# Supplementary Note: Side-Chain Chemistry at an Antibody Interface with a TIGR04076 Family Protein

The target is a TIGR04076 family protein from Clostridia, and its binding site asks two things of one antibody surface. A helical face offers aromatic and aliphatic side chains, which call for nonpolar cover. Beside it, a strand and nearby loops carry acidic and polar groups, which lose water on burial and need charged or hydrogen-bonding partners in return. Every structure and every change in binding described here is computed, not measured, and whether any of these designs truly binds is unknown.

Target sequence: MGRKVKLTITESNCRSGFHKKGDEFIIDEDKTICPPMCVELWHYAYPYVWALINGAESDSSTGIKTRSNAVICPDEGRVRLLIEVIDE

Starting antibody, VH then VL: VH: QVQLQESGPGLVKPSETLSLTCTVSGYSISKYDRLGWIRQPPGKGLEWIGSIVNRRYTFYNPSLKTRVTISVDTSKNQFSLKLSSVTAADTAVYYCARERFLIHPPLGLLYSYIDIWGQGTMVTVSS VL: QSALTQPPSASGSPGQSVTISCTGTSSDVRLLAVVSWYQQHPGKAPKLMIYEVSKRPSGVPDRFSGSKSGNTASLTVSGLQAEDEADYYCSSTAEGFTQVFGGGTKLTVL

Structure prediction before any mutation:
Amino acid sequence: MGRKVKLTITESNCRSGFHKKGDEFIIDEDKTICPPMCVELWHYAYPYVWALINGAESDSSTGIKTRSNAVICPDEGRVRLLIEVIDE
Amino acid sequence: QVQLQESGPGLVKPSETLSLTCTVSGYSISKYDRLGWIRQPPGKGLEWIGSIVNRRYTFYNPSLKTRVTISVDTSKNQFSLKLSSVTAADTAVYYCARERFLIHPPLGLLYSYIDIWGQGTMVTVSS
Amino acid sequence: QSALTQPPSASGSPGQSVTISCTGTSSDVRLLAVVSWYQQHPGKAPKLMIYEVSKRPSGVPDRFSGSKSGNTASLTVSGLQAEDEADYYCSSTAEGFTQVFGGGTKLTVL
């Protein structure tokens, strides 16, 4: 079974109202379908989704390595997203 | 204690394929490992050859890309390098390596560094 | 040619400090944000000394330190000892998730 990551919208002031705080999406390594997300947010999120699925760790400002990464929307950071590895 | 050990022929003829195997001991290769090869010609510096992630995503030095294949055999706890069409310029000590694969969140960078090096094996390309 | 440039040699006397530089040759200064440093004694495999500019792995003495300023990363060896005589390489991750090494610096303890 492949690794999975969960994407959670942690903050949203999206101009088009597309994303709301608390929205969640699951990305499965064994599936090739992207989630129903804003194209620009997904574009900025995907490199980290790929990295975390494939074993990357995120090196936080505290020096503690985690299996998560935060991403902000390119539209002035109006939407914030957390990507987390889900152990299954 | 994790160890990496290179093996393969020490002499390869020009135009043939250099083939090396790295045997891993002390842990089982995970699909989440980034595994790589580096070489060093006699008296010269280090040159990264390539790496493999998740047993399938390969990244190669652009100057070598057309001649390099890296693969993993998890059943033997090994990974391999093939370098085709060798010349005398490919004479070097070859190292296998385990790399850490990381995200640098402030700059949004994907990067790696080598945390474990193999012992090194000399390969000479000569008629 | 490497995207990272190092001086070919450096030297110092026992007890002193020596700094080895690693300068980016491209306009992308982000290359220096994730520099690692490797020590190599003659006939031996390299050993990781510093990762992510300034972080030391377990077992590396704190007299080895890393920093960066602008387009230059630096490895400083303080309290120089005879055993520090070795070749030192900087390395980083370049475009396409590829790895590059500097040309190496031979450190001599006088």
């Amino acid at each position: 079974m492949g690794r999975k990551v969960k994407l959670t919208i942690t903050e949203s002031n999206c101009r088009s109202g597309f994303h709301k705080k608390g929205d969640e999406f699951i990305i499965d390594e064994d599936k090739t379908i992207c989630p129903p997300m804003c194209v620009e947010l997904w574009h900025y999120a995907y490199p980290y989704v790929w990295a975390l699925i494939n074993g990357a760790e995120s090196d936080s400002s505290t020096g503690i390595k985690t299996r998560s990464n935060a991403v902000i929307c390119p539209d002035e950071g109006r939407v914030r997203l957390l990507i987390e590895v889900i152990d299954e | 204690q994790v160890q990496l050990q290179e093996s393969g022929p020490g002499l390869v003829k020009p135009s043939e394929t250099l083939s090396l195997t790295c045997t891993v001991s002390g842990y089982s290769i995970s699909k989440y490992d980034r595994l790589g090869w580096i070489r060093q010609p006699p008296g010269k510096g280090l040159e990264w050859i390539g790496s493999i992630v998740n047993r399938r995503y390969t990244f190669y030095n652009p100057s070598l890309k057309t001649r390099v294949t890296i693969s993993v055999d998890t059943s033997k706890n090994q990974f391999s390098l093939k370098l085709s069409s060798v010349t005398a310029a490919d004479t070097a000590v070859y190292y296998c390596a385990r790399e850490r694969f990381l995200i640098h969140p402030p700059l949004g960078l994907l990067y790696s560094y080598i945390d474990i090096w193999g012992q090194g094996t000399m390969v000479t390309v000569s008629s | 040619q490497s995207a990272l440039t190092q001086p070919p040699s450096a030297s110092g006397s026992p007890g002193q400090s020596v700094t080895i530089s690693c300068t980016g040759t491209s306009s992308d200064v982000r290359l220096l944000a994730v520099v690692s440093w490797y020590q190599q004694h003659p006939g031996k495999a390299p050993k990781l000394m510093i990762y992510e500019v300034s972080k030391r792995p377990s077992g590396v003495p704190d007299r080895f330190s890393g920093s960066k300023s602008g387009n230059t990363a630096s490895l400083t060896v303080s309290g120089l000892q005879a055993e520090d005589e070795a070749d030192y390489y900087c390395s980083s991750t370049a475009e396409g998730f590829t790895q590059v090494f500097g040309g190496g610096t031979k450190l001599t303890v006088l």

Numbering runs sequentially along each chain and follows no antibody scheme. On the target, Tyr48, Trp50, Ala51 and Leu52 belong to the helical face, while Glu57, Ser58 and Asp59 lie on the strand. In the starting model, the third heavy-chain loop (CDR-H3) spans both regions. CDR-H1 and CDR-H2 cover the helix end and Glu29, and VL adds contacts near Asp59 and Trp50. Each candidate below is compared with the reference, meaning the best design so far.

## 1. VH Y32M/G108L

Bearing the Y32M/G108L substitutions, the binder is predicted to bind the target with about the same strength. VH Tyr32, in CDR-H1, packs against target Arg3, Asn54 and Gly55; Met32 holds no lasting contact. In CDR-H3, the backbone of Gly108 hydrogen-bonds to target Tyr48, whereas Leu108 packs on that tyrosine instead. VH Asp33 gains a salt bridge with target Arg3, but VH Ile103 loses packing on Ser58 and Asn69. These gains and losses may offset one another. The starting design remains the reference.

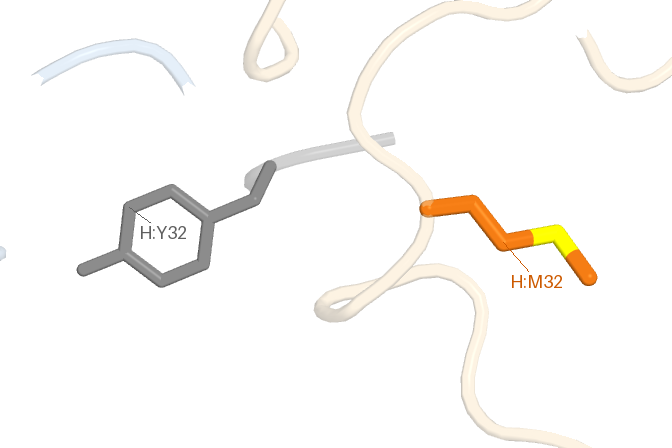
Close-up of VH Y32M, old side chain in gray and new one in orange, with no target residue (blue in these views) close enough to be drawn. Dashes in these pictures mark polar contacts in a single prediction; the description keeps to bonds found in a majority of the models.

## 2. VH Y32F/I103V

With Y32F/I103V in place, binding to the target is predicted to be weaker than for the reference. In the reference, Tyr32 packs at the helix end, and Ile103 sits centrally in CDR-H3, against target Tyr48, Ala51, Leu52, Ala56, Ser58 and Asn69. The backbone of Ile103 also pairs with those of Glu57 and Asp59. The candidate's pose is too uncertain to show what replaces these contacts, so the loss can be neither explained nor assigned to one edit. The reference is unchanged.

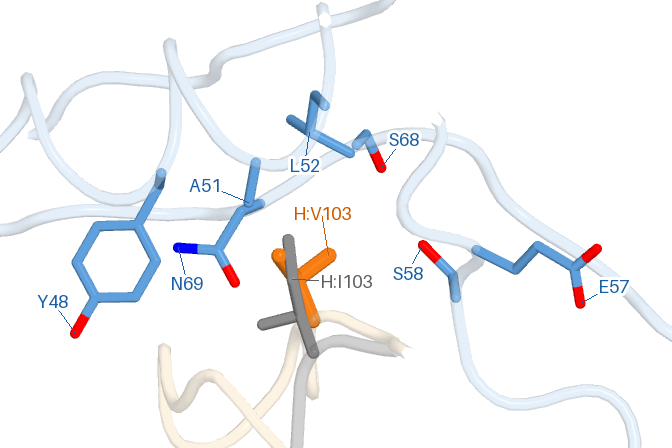
Close-up of VH I103V with target Tyr48, Ala51, Leu52, Glu57, Ser58, Ser68 and Asn69.

## 3. VH G108Q/L110I

The predicted outcome of G108Q/L110I is a gain in binding to the target. Both positions lie in CDR-H3. Gln108 keeps the backbone hydrogen bond to target Tyr48, and its new side chain packs on that ring while hydrogen-bonding to Asn69 and to the backbone of Ala70. Ile110 retains Leu110's packing on Tyr48 and Ala51 and adds Pro47. A plausible reason is that the amide satisfies polar groups that glycine leaves unpaired, though this pair alone cannot divide the credit. Gln108 and Ile110 are carried forward in the new reference.

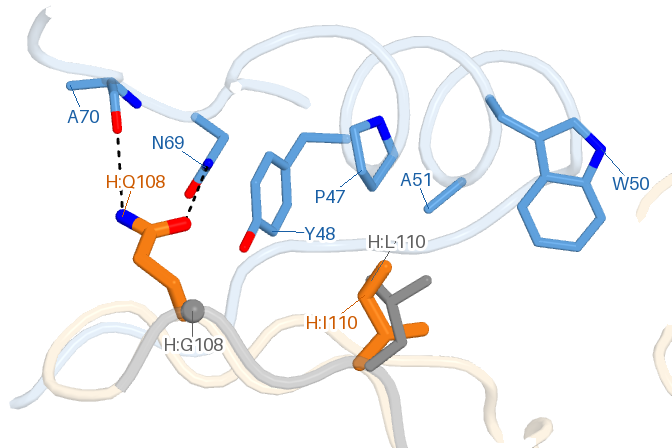
Close-up of VH L110I and G108Q with target Pro47, Tyr48, Trp50, Ala51, Asn69 and Ala70.

## 4. VH Y57Q/I110V

As a result of Y57Q/I110V, affinity toward the target is predicted to be lost by a large margin. Tyr57, in CDR-H2, packs on target Trp50 and Asn54 in the reference, and Ile110 packs on Pro47, Tyr48 and Ala51. The first edit exchanges an aromatic ring for a polar amide; the second shortens an aliphatic side chain. Both changes reduce nonpolar surface, which may contribute, but the model settles on no dependable pose and the edits are not separated. The reference stands.

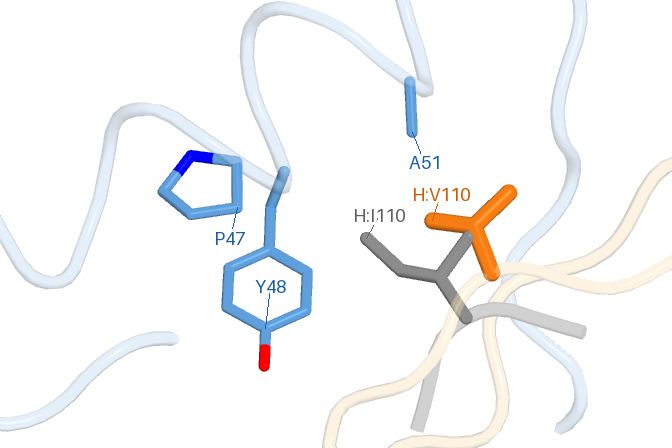
Close-up of VH I110V with target Pro47, Tyr48 and Ala51.

## 5. VH Q108L

Relative to the reference, Q108L is predicted to weaken the association with the target. This single edit tests the side chain at position 108. Leu108 keeps both the backbone hydrogen bond to target Tyr48 and the packing on its ring. What disappears is the side-chain hydrogen bonding to Asn69 and to the backbone of Ala70. The likely reason is polarity: leucine covers the surface but cannot pair with those groups. Gln108 stays in the reference.

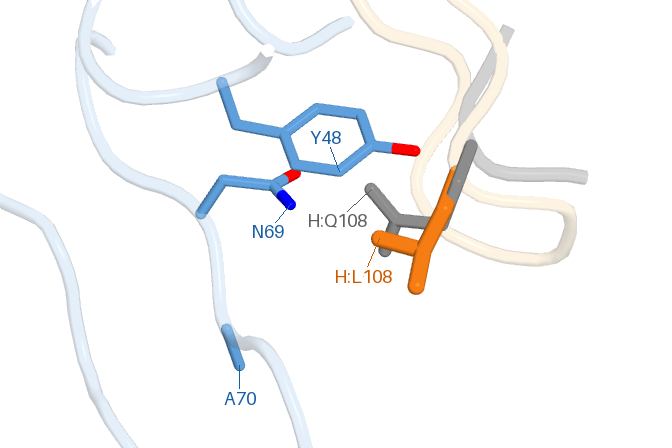
Close-up of VH Q108L with target Tyr48, Asn69 and Ala70.

## 6. VH L102G with VL E52D

Bearing the L102G/E52D substitutions, the binder is predicted to bind the target less strongly. VH Leu102, in CDR-H3, packs on target Glu57, Asp59 and Lys65; Gly102 has only marginal contact with Ala56 and Glu57. VL Glu52, in CDR-L2, sits near target Asp59, a like charge, and the shorter Asp52 leaves that unfavorable pairing in place. VH Arg100 also loses its salt bridge with Glu57. Lost side-chain cover at 102 is a reasonable suspect, but the edits were made together. The reference is retained.

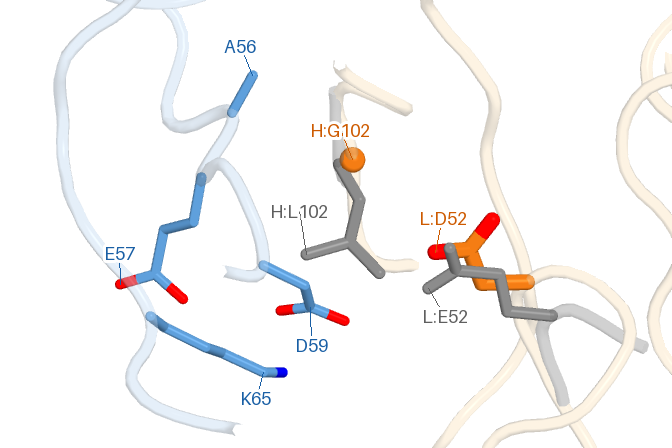
Close-up of VH L102G and VL E52D with target Ala56, Glu57, Asp59 and Lys65.

## 7. VH I110Y

With I110Y in place, binding to the target is predicted to be weaker than for the reference. Ile110 packs on target Pro47, Tyr48 and Ala51. Tyr110 gives up Tyr48, reaches Trp50, and hydrogen-bonds to the backbone of Pro47. Elsewhere, VH Tyr111 gains a hydrogen bond to Asp59, but VH Ile103 no longer packs on Ser58 and Asn69. The larger ring may disturb neighboring CDR-H3 contacts, so that its own new ones do not compensate. Ile110 is kept.

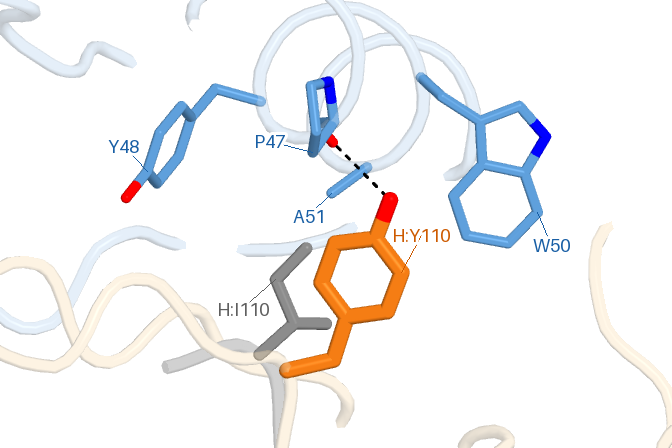
Close-up of VH I110Y with target Pro47, Tyr48, Trp50 and Ala51.

## 8. VH Y111W

The predicted outcome of Y111W is no real change in binding to the target. Tyr111, toward the end of CDR-H3, lies at the margin of the interface, with only slight contact with target Asp59. Trp111 keeps no stable contact at all. Since little was at stake here in the reference, the small effect is unsurprising. The reference keeps Tyr111.

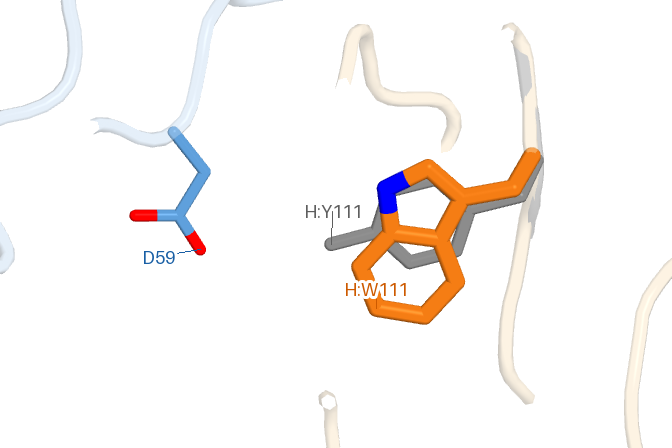
Close-up of VH Y111W with target Asp59.

## 9. VH Y111R with VL K55Y

As a result of Y111R/K55Y, affinity toward the target is predicted to be lost. VH Arg111, like the tyrosine before it, finds no firm partner. VL Lys55, in CDR-L2, forms a salt bridge with target Asp59 in the reference; Tyr55 only grazes Asp59, Ser60, Ser61 and Gly63. VH Arg100 also loses its salt bridge with Glu57. Tyrosine lacks the positive charge that pairs with Asp59, a likely contributor, although the two edits are not isolated. The reference is unchanged.

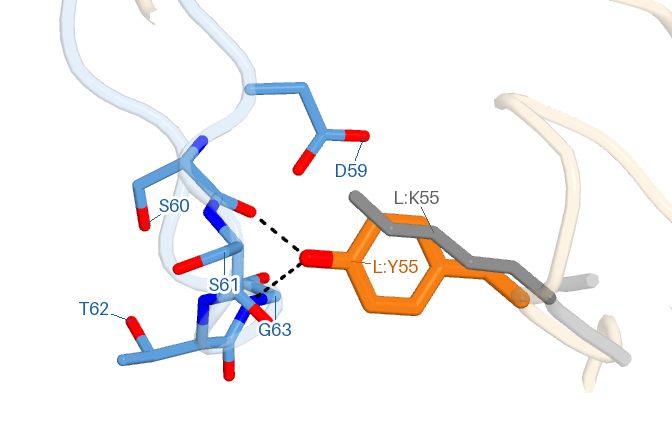
Close-up of VL K55Y with target Asp59, Ser60, Ser61, Thr62 and Gly63.

## 10. VH F101L/L102M

Relative to the reference, F101L/L102M is predicted to strengthen the association with the target. These neighbors lie in CDR-H3. Leu101 gives up Phe101's packing on target Trp50 but keeps Ala51, Asn54, Ala56 and the backbone pairing with Glu57. Met102 packs on Glu57 and Ser58, leaving Asp59 and Lys65. Nearby, VH Pro105 gains Ser58, and VL Tyr51 gains a hydrogen bond to Asp59, while VH Arg100 loses its salt bridge with Glu57. The contacts do not clearly explain the gain, and the edits share it. Leu101 and Met102 enter the reference.

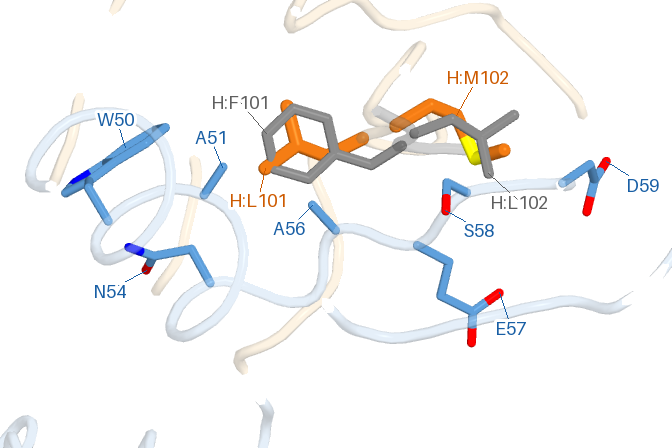
Close-up of VH F101L and L102M with target Trp50, Ala51, Asn54, Ala56, Glu57, Ser58 and Asp59.

## 11. VH Y32M/I110F

Bearing the Y32M/I110F substitutions, the binder is predicted to bind the target less strongly. Met32 again loses Tyr32's packing on target Arg3, Asn54 and Gly55. Phe110 still packs on Pro47, Tyr48 and Ala51, as Ile110 does, but VH Leu101 loses Ala51 and Asn54. The bulkier ring may crowd its surroundings, though the combined edit leaves this open. Tyr32 and Ile110 remain in the reference.

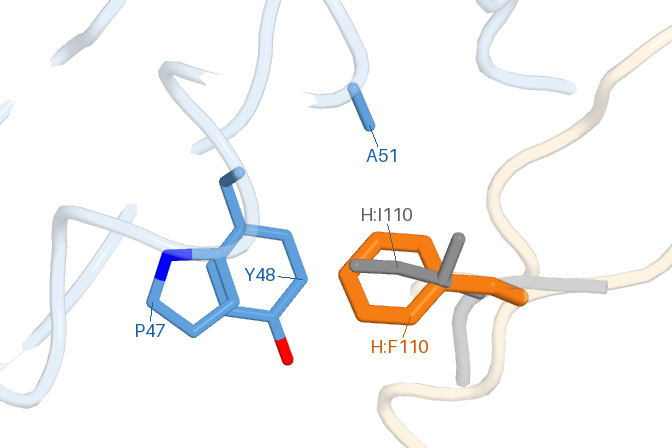
Close-up of VH I110F with target Pro47, Tyr48 and Ala51.

## 12. VH N54M/L101F

With N54M/L101F in place, binding to the target is predicted to be weaker than for the reference. VH Asn54, in CDR-H2, hydrogen-bonds to target Glu29 and Asn54; Met54 makes no lasting contact. Phe101 restores packing on Trp50 while keeping Leu101's other contacts. A nonpolar methionine cannot replace asparagine's hydrogen bonds, which may matter more than the recovered aromatic packing, but the pair does not prove it. The reference is kept.

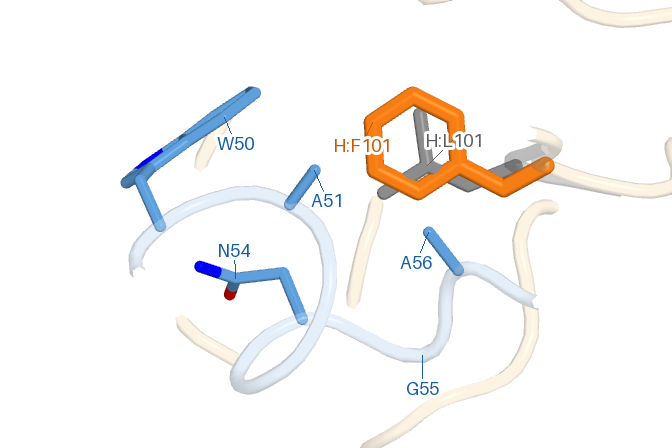
Close-up of VH L101F with target Trp50, Ala51, Asn54, Gly55 and Ala56.

## 13. VH Y32R

The predicted outcome of Y32R is a gain in binding to the target. Where Tyr32 packs on target Arg3, Asn54 and Gly55, Arg32 keeps Arg3 and Gly55, forms a salt bridge with Glu29, and hydrogen-bonds to the backbone of Ile53. It also sits near Arg3, a like charge. The attraction to Glu29 probably outweighs that repulsion. As the only edit, Y32R accounts for the gain, and Arg32 joins the reference.

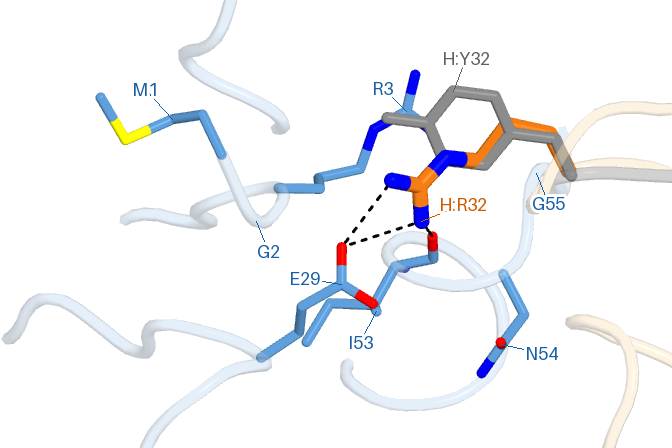
Close-up of VH Y32R with target Met1, Gly2, Arg3, Glu29, Ile53, Asn54 and Gly55.

## 14. VH P106E with VL Y51T

As a result of P106E/Y51T, affinity toward the target is predicted to be gained by a large margin. VH Pro106, in CDR-H3, has no stable target contact; Glu106 packs on target Ser60 and Ser61 and hydrogen-bonds to both the side chain and backbone of Ser61. VL Tyr51, a framework residue, loses its hydrogen bond and packing at Asp59 when it becomes Thr51. VH Ile103 regains its backbone pairing with Asp59. Glu106's polar contacts offer the likelier explanation, but Y51T is not tested separately. Both edits are carried forward.

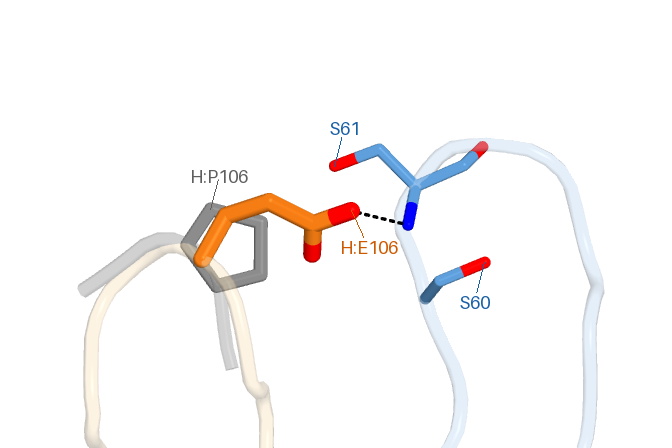
Close-up of VH P106E with target Ser60 and Ser61.

## 15. VH N54S/F59Y

Relative to the reference, N54S/F59Y is not predicted to alter the association with the target appreciably. In CDR-H2, Ser54 keeps the hydrogen bond to target Asn54 but loses the one to Glu29. Tyr59 packs on Trp50 just as Phe59 does. VH Val53 gains contact with Trp50, while VH Tyr57 loses Asn54. The chemistry at both positions is largely conserved, consistent with the small effect. The reference stays as it was.

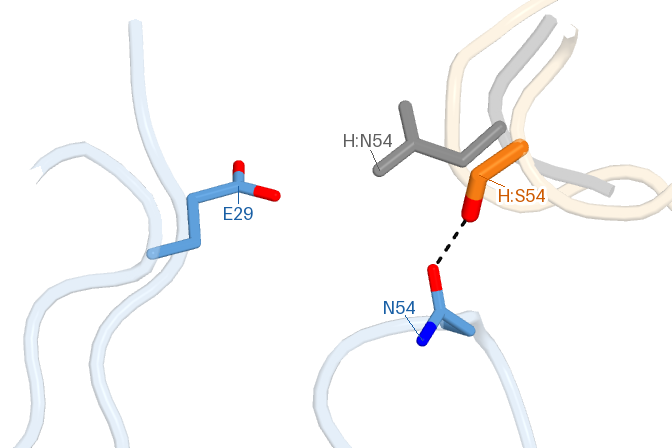
Close-up of VH N54S with target Glu29 and Asn54.

## 16. VH H104K with VL E52K

Bearing the H104K/E52K substitutions, the binder is predicted to bind the target less strongly. VH His104, in CDR-H3, has slight contact with target Asp59 and Ser61; Lys104 forms a salt bridge with Asp59. VL Lys52 packs on Asp59, removing the like-charge pairing of Glu52. Yet VL Lys55 loses its own salt bridge with Asp59, and VH Glu106 loses packing on Ser61. The added lysines may compete with Lys55 for the same acid. Neither edit is adopted.

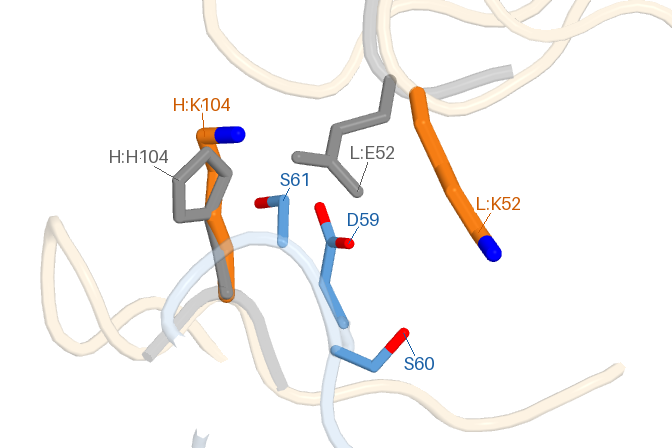
Close-up of VL E52K and VH H104K with target Asp59, Ser60 and Ser61.

## The best design

The best design is the P106E/Y51T candidate. Relative to the start, it carries Y32R, F101L, L102M, P106E, G108Q and L110I in VH, and Y51T in VL. Its binding is predicted to be far stronger than that of the starting antibody.

Final antibody, VH then VL: VH: QVQLQESGPGLVKPSETLSLTCTVSGYSISKRDRLGWIRQPPGKGLEWIGSIVNRRYTFYNPSLKTRVTISVDTSKNQFSLKLSSVTAADTAVYYCARERLMIHPELQLIYSYIDIWGQGTMVTVSS VL: QSALTQPPSASGSPGQSVTISCTGTSSDVRLLAVVSWYQQHPGKAPKLMITEVSKRPSGVPDRFSGSKSGNTASLTVSGLQAEDEADYYCSSTAEGFTQVFGGGTKLTVL

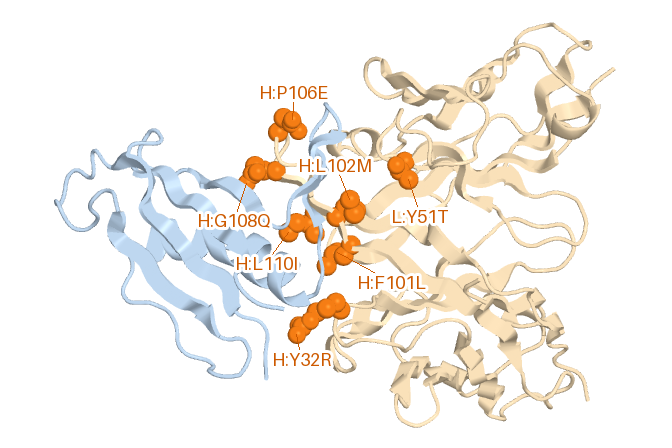
The whole final complex, target in pale blue and binder in pale orange, with side chains that differ from the start shown as orange spheres.

## What this target wants from a binder

The predictions favor a CDR-H3 that is nonpolar at its center and polar where it meets the strand and loops. VH 110 favors isoleucine against target Pro47, Tyr48 and Ala51: tyrosine alone is predicted to weaken binding, and phenylalanine and valine appear only in weaker pairs. VH 103 suits isoleucine, although valine was tried only alongside another edit. Leucine at 101 with methionine at 102 is favored as a pair, while glycine at 102 appears in a losing one.

The polar positions need specific partners. The clearest case is VH 108, where glutamine outperforms leucine in a direct comparison, apparently by serving Asn69 and the Ala70 backbone. At VH 32, arginine is favored over tyrosine, with Glu29 as its likely partner. Glutamate at VH 106 suits Ser60 and Ser61, though its large predicted gain is shared with VL Y51T.

Around Trp50, aromatic residues at VH 57 and 59 fit the modelled contacts, with phenylalanine and tyrosine apparently interchangeable at 59. VH 54 seems to prefer a small polar side chain to methionine. Near Asp59, VL Lys55 is worth keeping, while extra lysines nearby are best avoided; both points rest on paired edits. In short, the predictions advise against oversized rings at VH 110, nonpolar replacements where hydrogen bonds are available, and new charges that compete for a partner already engaged.